Researcher: The target is the NADP-dependent oxidoreductase YncB from Gammaproteobacteria, possibly just one domain, and the binder is a nanobody.

Target: MPGFTAYMGLLDIGQPKEGETLVVAAATGPVGATVGQIGKLKGCRVVGVAGGAEKCRHAIEVLGFDVCLDHHADDFAEQLVKACPKGIDIYYENVGGKVFDAVLPLLNTSARIPVCGLVSSYNATELPPGPDRLPLLMATVLKKRIRLQGFIIAQDYGHRIHEFRRRWGNG

Starting design: EVQLVESGGGLVQPGGSLTLSCAASGFTVSSNIMAWYRQAPGKKRELVAFIVPKGFWDYMDSVKGRFTISRDNAKNSVYLQMNSLRAEDTAVYYCAASYKRKGASSWGQGTLVTVSS

The predicted pose of the binder on its target:
């Protein structure tokens, strides 16, 4: 699931291009690690976000990310500005929160935000805790012509989901 | 020590076919994202195709439908089947792994493909 999710959201919605900046939340998780590595293959500057110095080091030294920032840092938003000197063209959104707050003002015109969802998440009836980001998000989408697109693996890419049923690939 | 060795390049006429091979040692191709790049004279190296451990793959637009990436886990190898070759496909082709290991090179030496009418 994580690998399939990464491919579909990044390639179909994110449409990474050489020279663009990709920000990946949960950089050392199954989805984020794959997304970041594919971003590097496509010629992007890849900025990861992770929890803690060890995860950030792993993202840089093993996964090949250009930068990885610790979201626990008090100055995380300022660090993100410095890490993205040309702004952000793709933000791969796994879960919202304060990372999303720091990303919004850095989005370039025509940026893409893939939002990954599973069928179980599709039926959720509660909003995540946190500040109401809707007014700022809508203003940003209008001003920058942002493409914000959710996808649900089972509904949108279900014809390929059987390729990922066995996590190990060969049993 | 990590090594990638490309082979299978050569001279071919437009419309012809070639199969490139990449033998890997020092790591397992089935556990890594593997890619083919190419570099034509005077141009930047560009991504041609990649394959992910869980069987997903993608191609640059200009080769889609003509090239096929695959791997053989038993031989620890990756392949690029190139059909309907065009003059614009002339380049040195490189096999690469996206996963870095302790300063080891993730590139092969390249194999030359020349498509000449």
């Amino acid at each position: 699931m994580p690998g399939f999710t990464a491919y579909m959201g990044l390639l179909d919605i994110g449409q990474p291009k050489e020279g663009e900046t990709l920000v990946v939340a949960a950089a050392t998780g199954p989805v984020g690690a794959t997304v970041g590595q594919i971003g590097k293959l496509k010629g992007c500057r890849v900025v990861g976000v992770a929890g803690g110095a060890e995860k950030c080091r792993h993202a840089i030294e093993v996964l090949g990310f250009d930068v990885c920032l610790d979201h626990h840092a008090d100055d995380f938003a300022e660090q993100l500005v410095k890490a993205c000197p040309k702004g952000i063209d793709i933000y791969y959104e796994n879960v919202g929160g304060k990372v999303f707050d720091a990303v919004l003002p850095l989005l370039n015109t025509s940026a893409r935000i893939p939002v990954c969802g599973l069928v179980s998440s599709y039926n959720a009836t509660e909003l995540p805790p946190g500040p109401d980001r809707l007014p700022l998000l809508m203003a940003t989408v209008l001003k920058k012509r942002i493409r914000l697109q959710g996808f649900i693996i089972a509904q949108d890419y279900g014809h390929r989901i059987h390729e990922f049923r066995r996590r190990w690939g060969n049993g | 020590e990590v090594q990638l060795v490309e082979s299978g390049g050569g001279l071919v006429q437009p419309g012809g076919s070639l199969t490139l091979s990449c033998a890997a040692s020092g790591f397992t191709v089935s556990s890594n994202i593997m890619a083919w790049y190419r570099q034509a004279p005077g141009k930047k190296r560009e991504l041609v195709a990649f394959i992910v451990p869980k069987g997903f793959w993608d191609y640059m637009d200009s080769v889609k439908g003509r090239f096929t990436i695959s791997r053989d886990n038993a031989k620890n190898s990756v392949y690029l089947q190139m059909n309907s070759l065009r003059a614009e496909d002339t380049a040195v082709y490189y096999c690469a792994a996206s996963y870095k290991r302790k300063g080891a090179s993730s590139w092969g030496q390249g194999t030359l493909v020349t498509v000449s009418s």

How does the nanobody sit?

Modeller: All structures and binding outcomes here are computational estimates, not measurements. Numbering is sequential along each chain, without an antibody scheme.

The binder's framework residues Tyr37 and Leu47, with Phe50 of CDR2, surround target Leu41, whose backbone hydrogen-bonds to that tyrosine. CDR1 meets target Gln37. CDR2 also covers target Tyr7 and Leu11, and its Asp58 forms a salt bridge with target Lys42. CDR3 runs along target Val62 to Gly64.

Researcher: What happens with Ile33Tyr/Val52Asn/Phe56Leu in the binder?

Modeller: Ile33 touches target Gln37, Val52 meets target Tyr7, and Phe56 covers target Tyr7, Leu11 and Phe164. Computed binding goes down sharply. No reliable pose emerges, and no single substitution can be blamed.

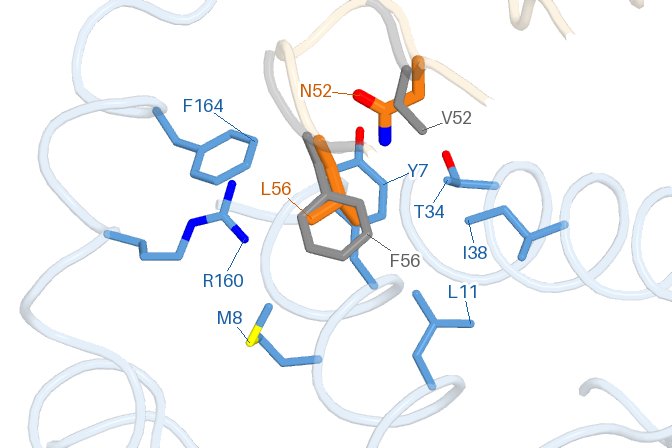
Phe56Leu and Val52Asn overlaid on the earlier pose near target Tyr7, Leu11 and Phe164, with old side chains gray, new ones orange and target residues blue. These views use one predicted model apiece and draw its polar contacts as dashes; some don't hold up in repeat predictions, and the text doesn't count them.

Researcher: And Gly55Tyr, in CDR2?

Modeller: Gly55 has no consistent target contact. The mutant scores about level with the start, which stays. The tyrosine only grazes target Phe4 and Arg165, and a new salt bridge from binder Lys44 to target Glu18 brings no evident benefit.

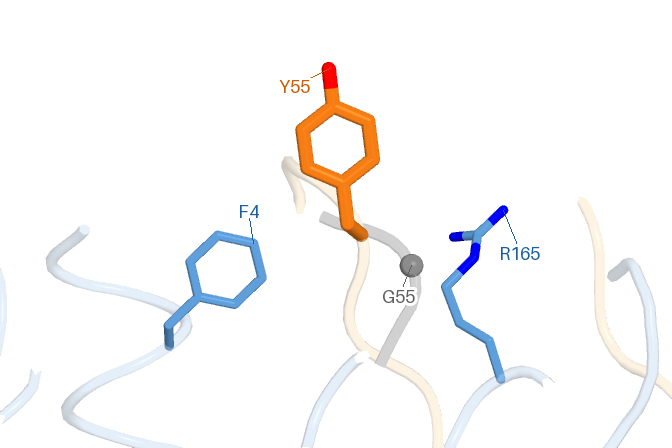
Gly55Tyr with target Phe4 and Arg165.

Researcher: What about Ile33His?

Modeller: This replaces the CDR1 isoleucine lying against target Gln37. Predicted affinity falls steeply. The binder cannot be placed reliably; a polar ring may suit this spot poorly.

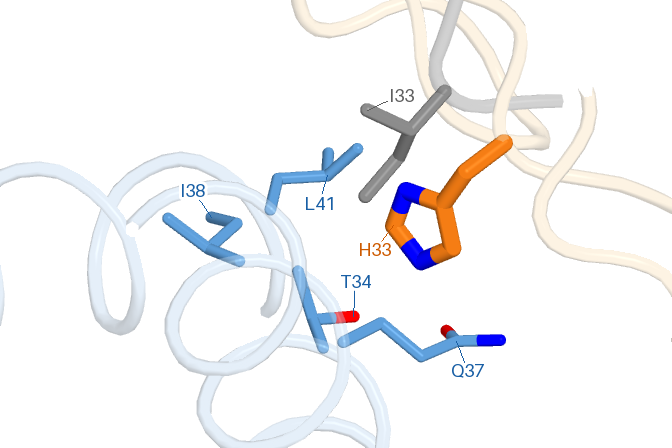
Ile33His with target Thr34, Gln37, Ile38 and Leu41.

Researcher: And Ile33Thr?

Modeller: The same contact with target Gln37 is involved. The mutant scores far below the start, with no dependable pose. Threonine keeps isoleucine's branching but is smaller and polar, so branching alone seems insufficient.

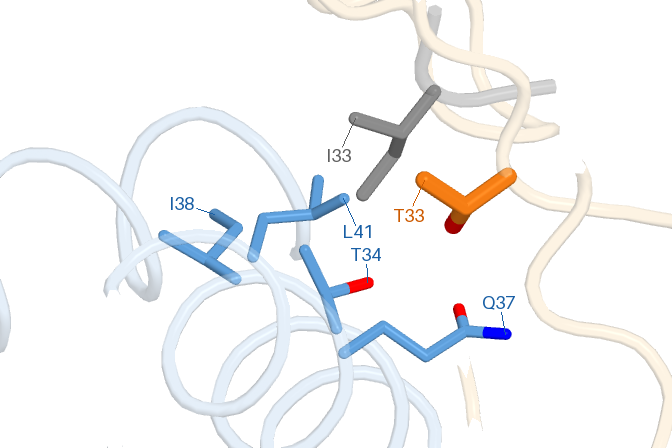
Ile33Thr with target Thr34, Gln37, Ile38 and Leu41.

Researcher: How does Lys54Glu/Tyr99Asp/Lys100Glu fare?

Modeller: Lys54 grazes target Phe164, Tyr99 rests on target Val62 and Leu63, and Lys100 meets target Gly64 and shares a backbone hydrogen bond with target Val62. Computed binding goes far down, and the pose is uncertain. Losing the aromatic ring or adding so much negative charge could be responsible.

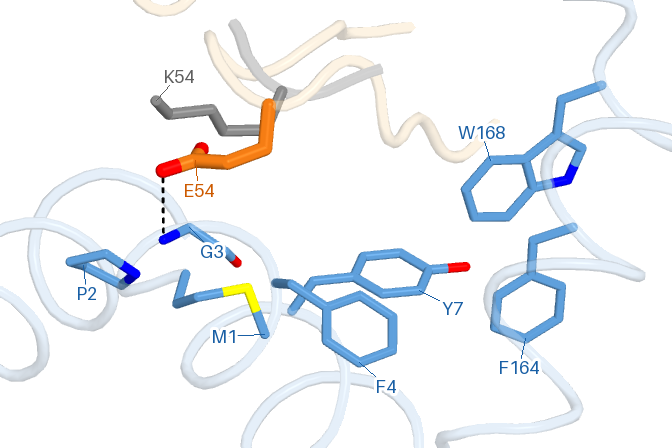
Lys54Glu with target Phe4, Tyr7 and Phe164.

Researcher: What does Ser98Pro do in CDR3?

Modeller: Ser98 hydrogen-bonds to target Gln37 and touches target Leu41. Predicted affinity falls. No pose is trustworthy, but proline removes the hydroxyl and may distort the backbone.

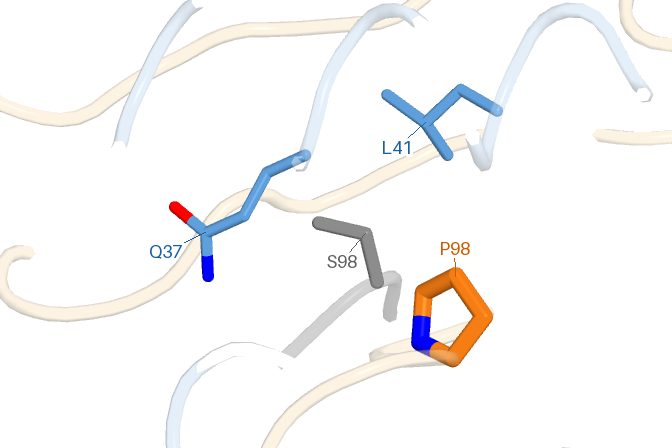
Ser98Pro with target Gln37 and Leu41.

Researcher: And Val52Met/Lys54Leu/Ser98Asn?

Modeller: Val52 meets target Tyr7, Lys54 skims target Phe164, and Ser98 bonds to target Gln37. This mutant scores far below the start. Without a credible pose, contacts cannot explain why.

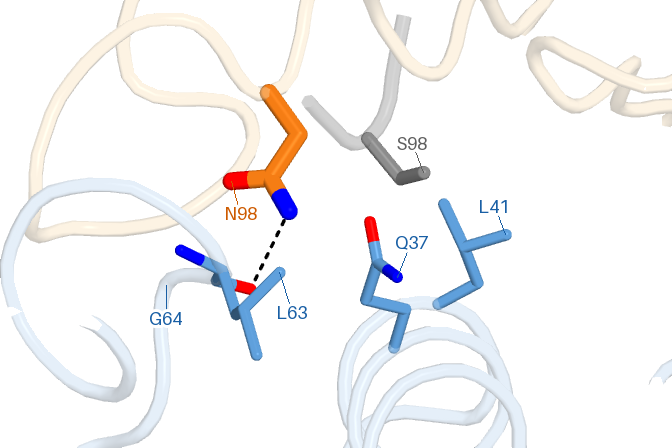
Ser98Asn with target Gln37, Leu41, Leu63 and Gly64.

Researcher: What about Trp57Leu, in CDR2?

Modeller: Trp57 makes no lasting contact with the target. Computed binding goes up, making this the best design so far. Leu57 settles against target Arg167, perhaps because a smaller side chain fits where the bulky indole does not.

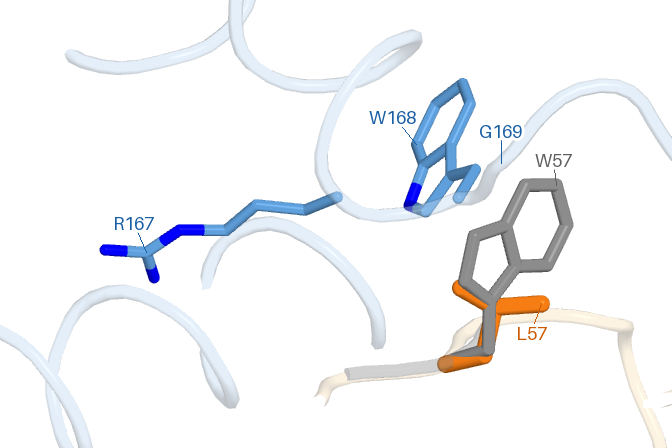
Trp57Leu near target Arg167, Trp168 and Gly169, with the old binder overlaid on the new pose.

Researcher: With Leu57 carried forward, what does Phe56Tyr do?

Modeller: Phe56 now lies among target Phe4, Tyr7, Met8, Leu11 and Trp168. Predicted affinity falls sharply, leaving no reliable pose. The added hydroxyl may be hard to accommodate in this particular design.

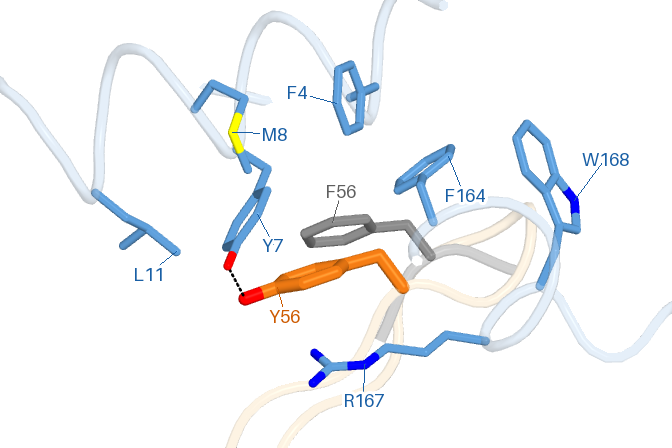
Phe56Tyr with target Phe4, Tyr7, Met8, Leu11 and Trp168.

Researcher: And Lys54Asp?

Modeller: Here Lys54 only brushes target Phe4. The mutant scores above the best design so far and replaces it. Asp54 contacts target Met1 and Phe4 and hydrogen-bonds to target Tyr7. Its short carboxylate side chain plausibly sits at a good distance to accept that bond.

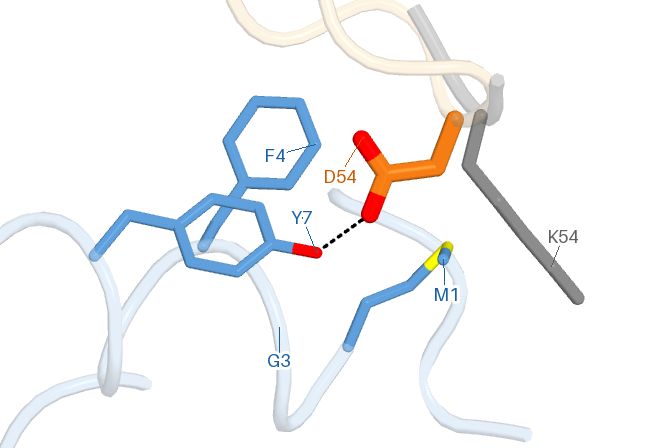
Lys54Asp with target Met1, Phe4 and Tyr7.

Researcher: On the design with Asp54 and Leu57, what about Ala35Met?

Modeller: Ala35, in CDR1, lightly touches target Leu41. Computed binding goes down a long way. Methionine does lie against that leucine, but the pose moves: binder Tyr37 loses its hydrogen bond, binder Leu47 leaves target Lys42, and binder Val52 leaves target Tyr7. The extra bulk probably acts as a wedge.

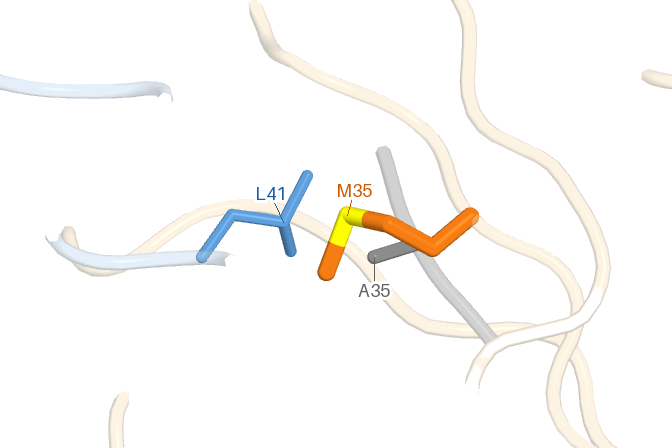
Ala35Met with target Leu41.

Researcher: How about Ile33Leu?

Modeller: Ile33 now touches target Gln37 and Leu41. Predicted affinity falls heavily, and the placement is uncertain. Leucine is equally large and similarly hydrophobic, so, taken with histidine and threonine, this suggests that both shape and nonpolar character matter.

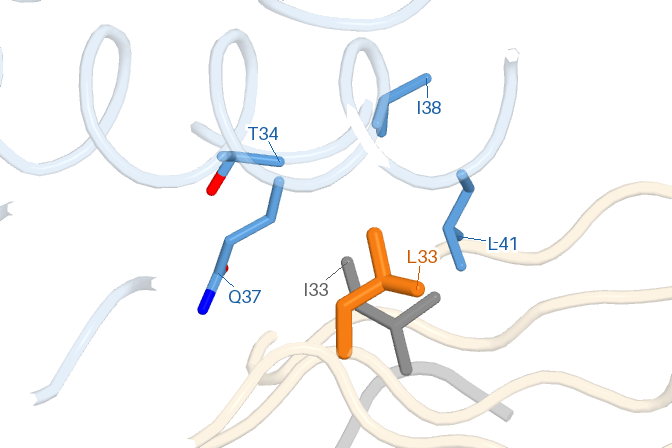
Ile33Leu with target Thr34, Gln37, Ile38 and Leu41.

Researcher: And Ser98Val?

Modeller: Ser98 rests against target Gln37 and hydrogen-bonds to it. Computed binding is essentially unchanged, so serine stays. Valine contacts target Gln37 and Leu41, and binder Lys102 gains a backbone hydrogen bond with target Glu61. These gains may offset the lost hydroxyl.

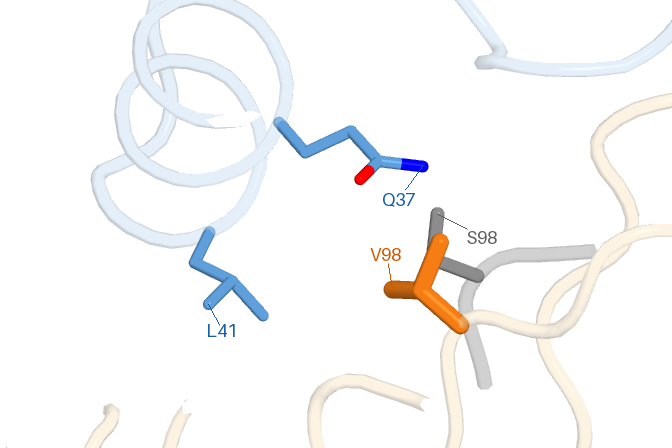
Ser98Val with target Gln37 and Leu41.

Researcher: What happens with Phe56Val?

Modeller: Phe56 covers target Phe4, Tyr7, Met8 and Leu11. The mutant scores below the best design so far. In a shifted pose, valine meets target Phe4, Tyr7 and Phe164, while binder Val52 loses its contact with target Tyr7 and binder Asp54 its hydrogen bond. Gains elsewhere, including a salt bridge from binder Asp58 to target Lys42, apparently cannot replace the ring's reach.

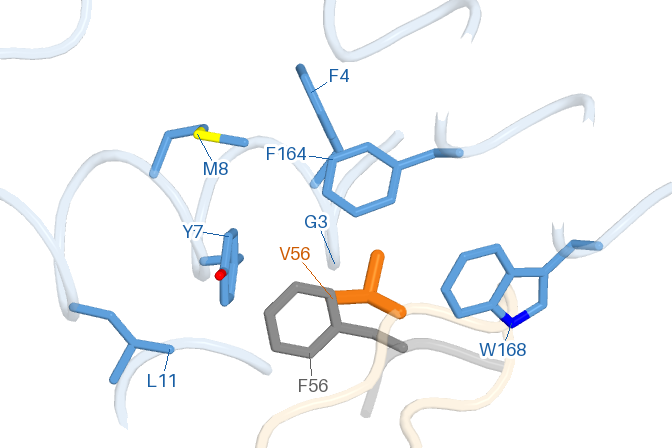
Phe56Val with target Phe4, Tyr7, Met8, Leu11 and Phe164.

Researcher: And Val52Thr/Asp54Glu/Ser98His?

Modeller: Val52 touches target Tyr7, Asp54 bonds to it and meets target Met1 and Phe4, and Ser98 bonds to target Gln37. Predicted affinity falls a long way. No convincing pose results; altered polarity or size could matter, but the effects cannot be separated.

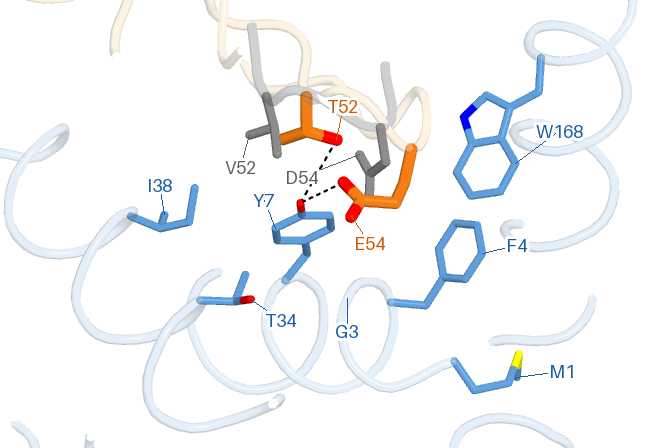
Asp54Glu and Val52Thr with target Phe4, Tyr7, Thr34 and Ile38.

Researcher: What about Ser98Ile/Ala104Gly/Ser105Ile, in CDR3?

Modeller: Ser98 engages target Gln37, while Ala104 and Ser105 have no stable target contacts. Predicted affinity rises, and all three substitutions carry forward. Both isoleucines lie against target Lys40 and Leu41, Ile98 also meets target Gln37, and Gly104 skims target Lys40 and Gly64. Binder Lys100 and Arg101 gain backbone hydrogen bonds with target Val62 and Glu61 respectively, and binder Val52 reaches target Thr34. Broader nonpolar packing is a likely reason, though no single substitution can take the credit.

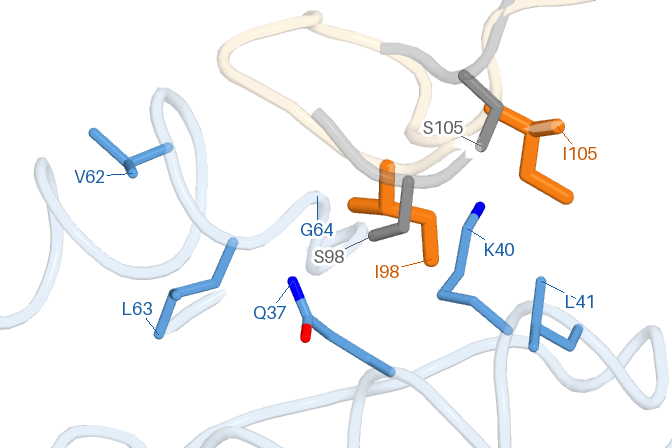
Ser98Ile and Ser105Ile with target Gln37, Lys40 and Leu41.

Researcher: From there, what does Leu57Ile do?

Modeller: Leu57 now leans on target Trp168. The mutant scores about the same, so leucine stays. Isoleucine holds no persistent contact, suggesting that this one contributes little.

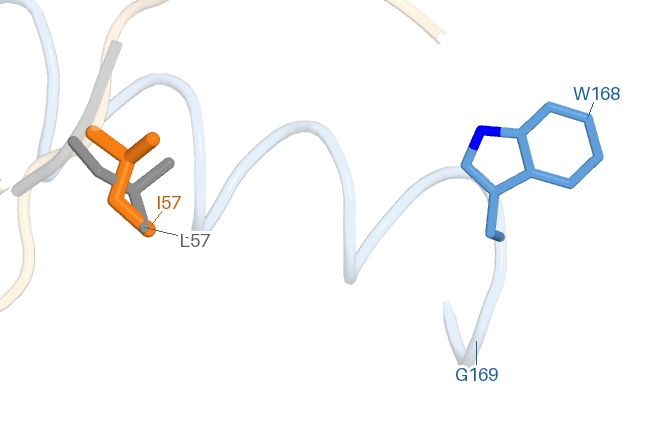
Leu57Ile with target Trp168 and Gly169.

Researcher: And Phe56Tyr on this design?

Modeller: Phe56 sits against target Phe4, Tyr7, Met8 and Leu11. Computed binding holds roughly steady, and phenylalanine is kept. Tyrosine retains those contacts and adds target Phe164. Given its earlier large penalty, tolerance seems to depend on the rest of the binder, though the contacts do not show how.

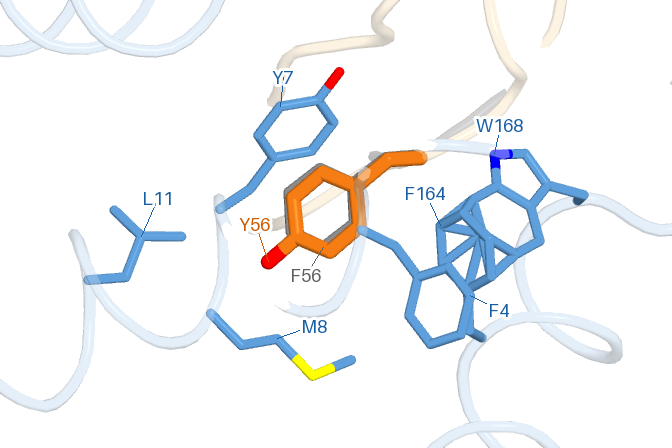
Phe56Tyr with target Phe4, Tyr7, Met8, Leu11 and Phe164.

Researcher: Which design is best overall?

Modeller: The one carrying Lys54Asp/Trp57Leu/Ser98Ile/Ala104Gly/Ser105Ile. It scores far above the start, with a confidently predicted interface.

Final design: EVQLVESGGGLVQPGGSLTLSCAASGFTVSSNIMAWYRQAPGKKRELVAFIVPDGFLDYMDSVKGRFTISRDNAKNSVYLQMNSLRAEDTAVYYCAAIYKRKGGISWGQGTLVTVSS

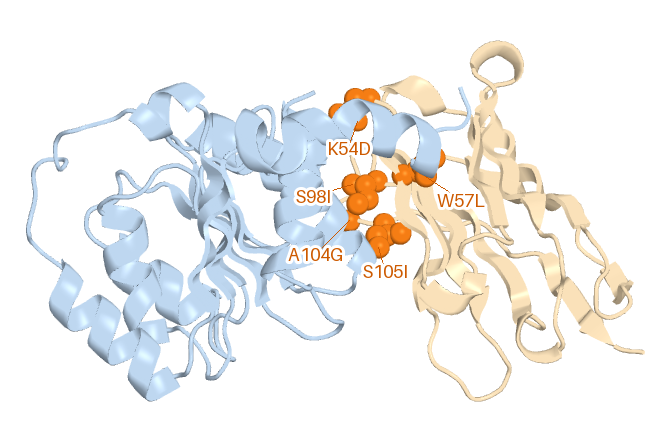
The whole final complex, with the target pale blue, the binder pale orange and side chains that differ from the start as orange spheres.

Researcher: What does this target want from a binder?

Modeller: The predictions favor close, largely nonpolar packing around target Gln37, Ile38, Lys40 and Leu41. The binder supplies it through Ile33, a small Ala35, Tyr37 with its hydrogen bond, Leu47, Phe50, and isoleucines at 98 and 105, assessed together with Gly104. Alongside, the CDR3 backbone pairs with target Glu61 and Val62.

On the target helix bearing Phe4, Tyr7, Met8 and Leu11, they favor binder Val52, a hydrogen-bonding Asp54 and an aromatic ring at 56, where phenylalanine is more dependable than tyrosine. At binder position 57, leucine or isoleucine is preferred to tryptophan.

They disfavor replacing binder Ile33, even with leucine, as well as methionine's bulk at 35, valine at 56, proline at 98, and making 54, 99 and 100 acidic together.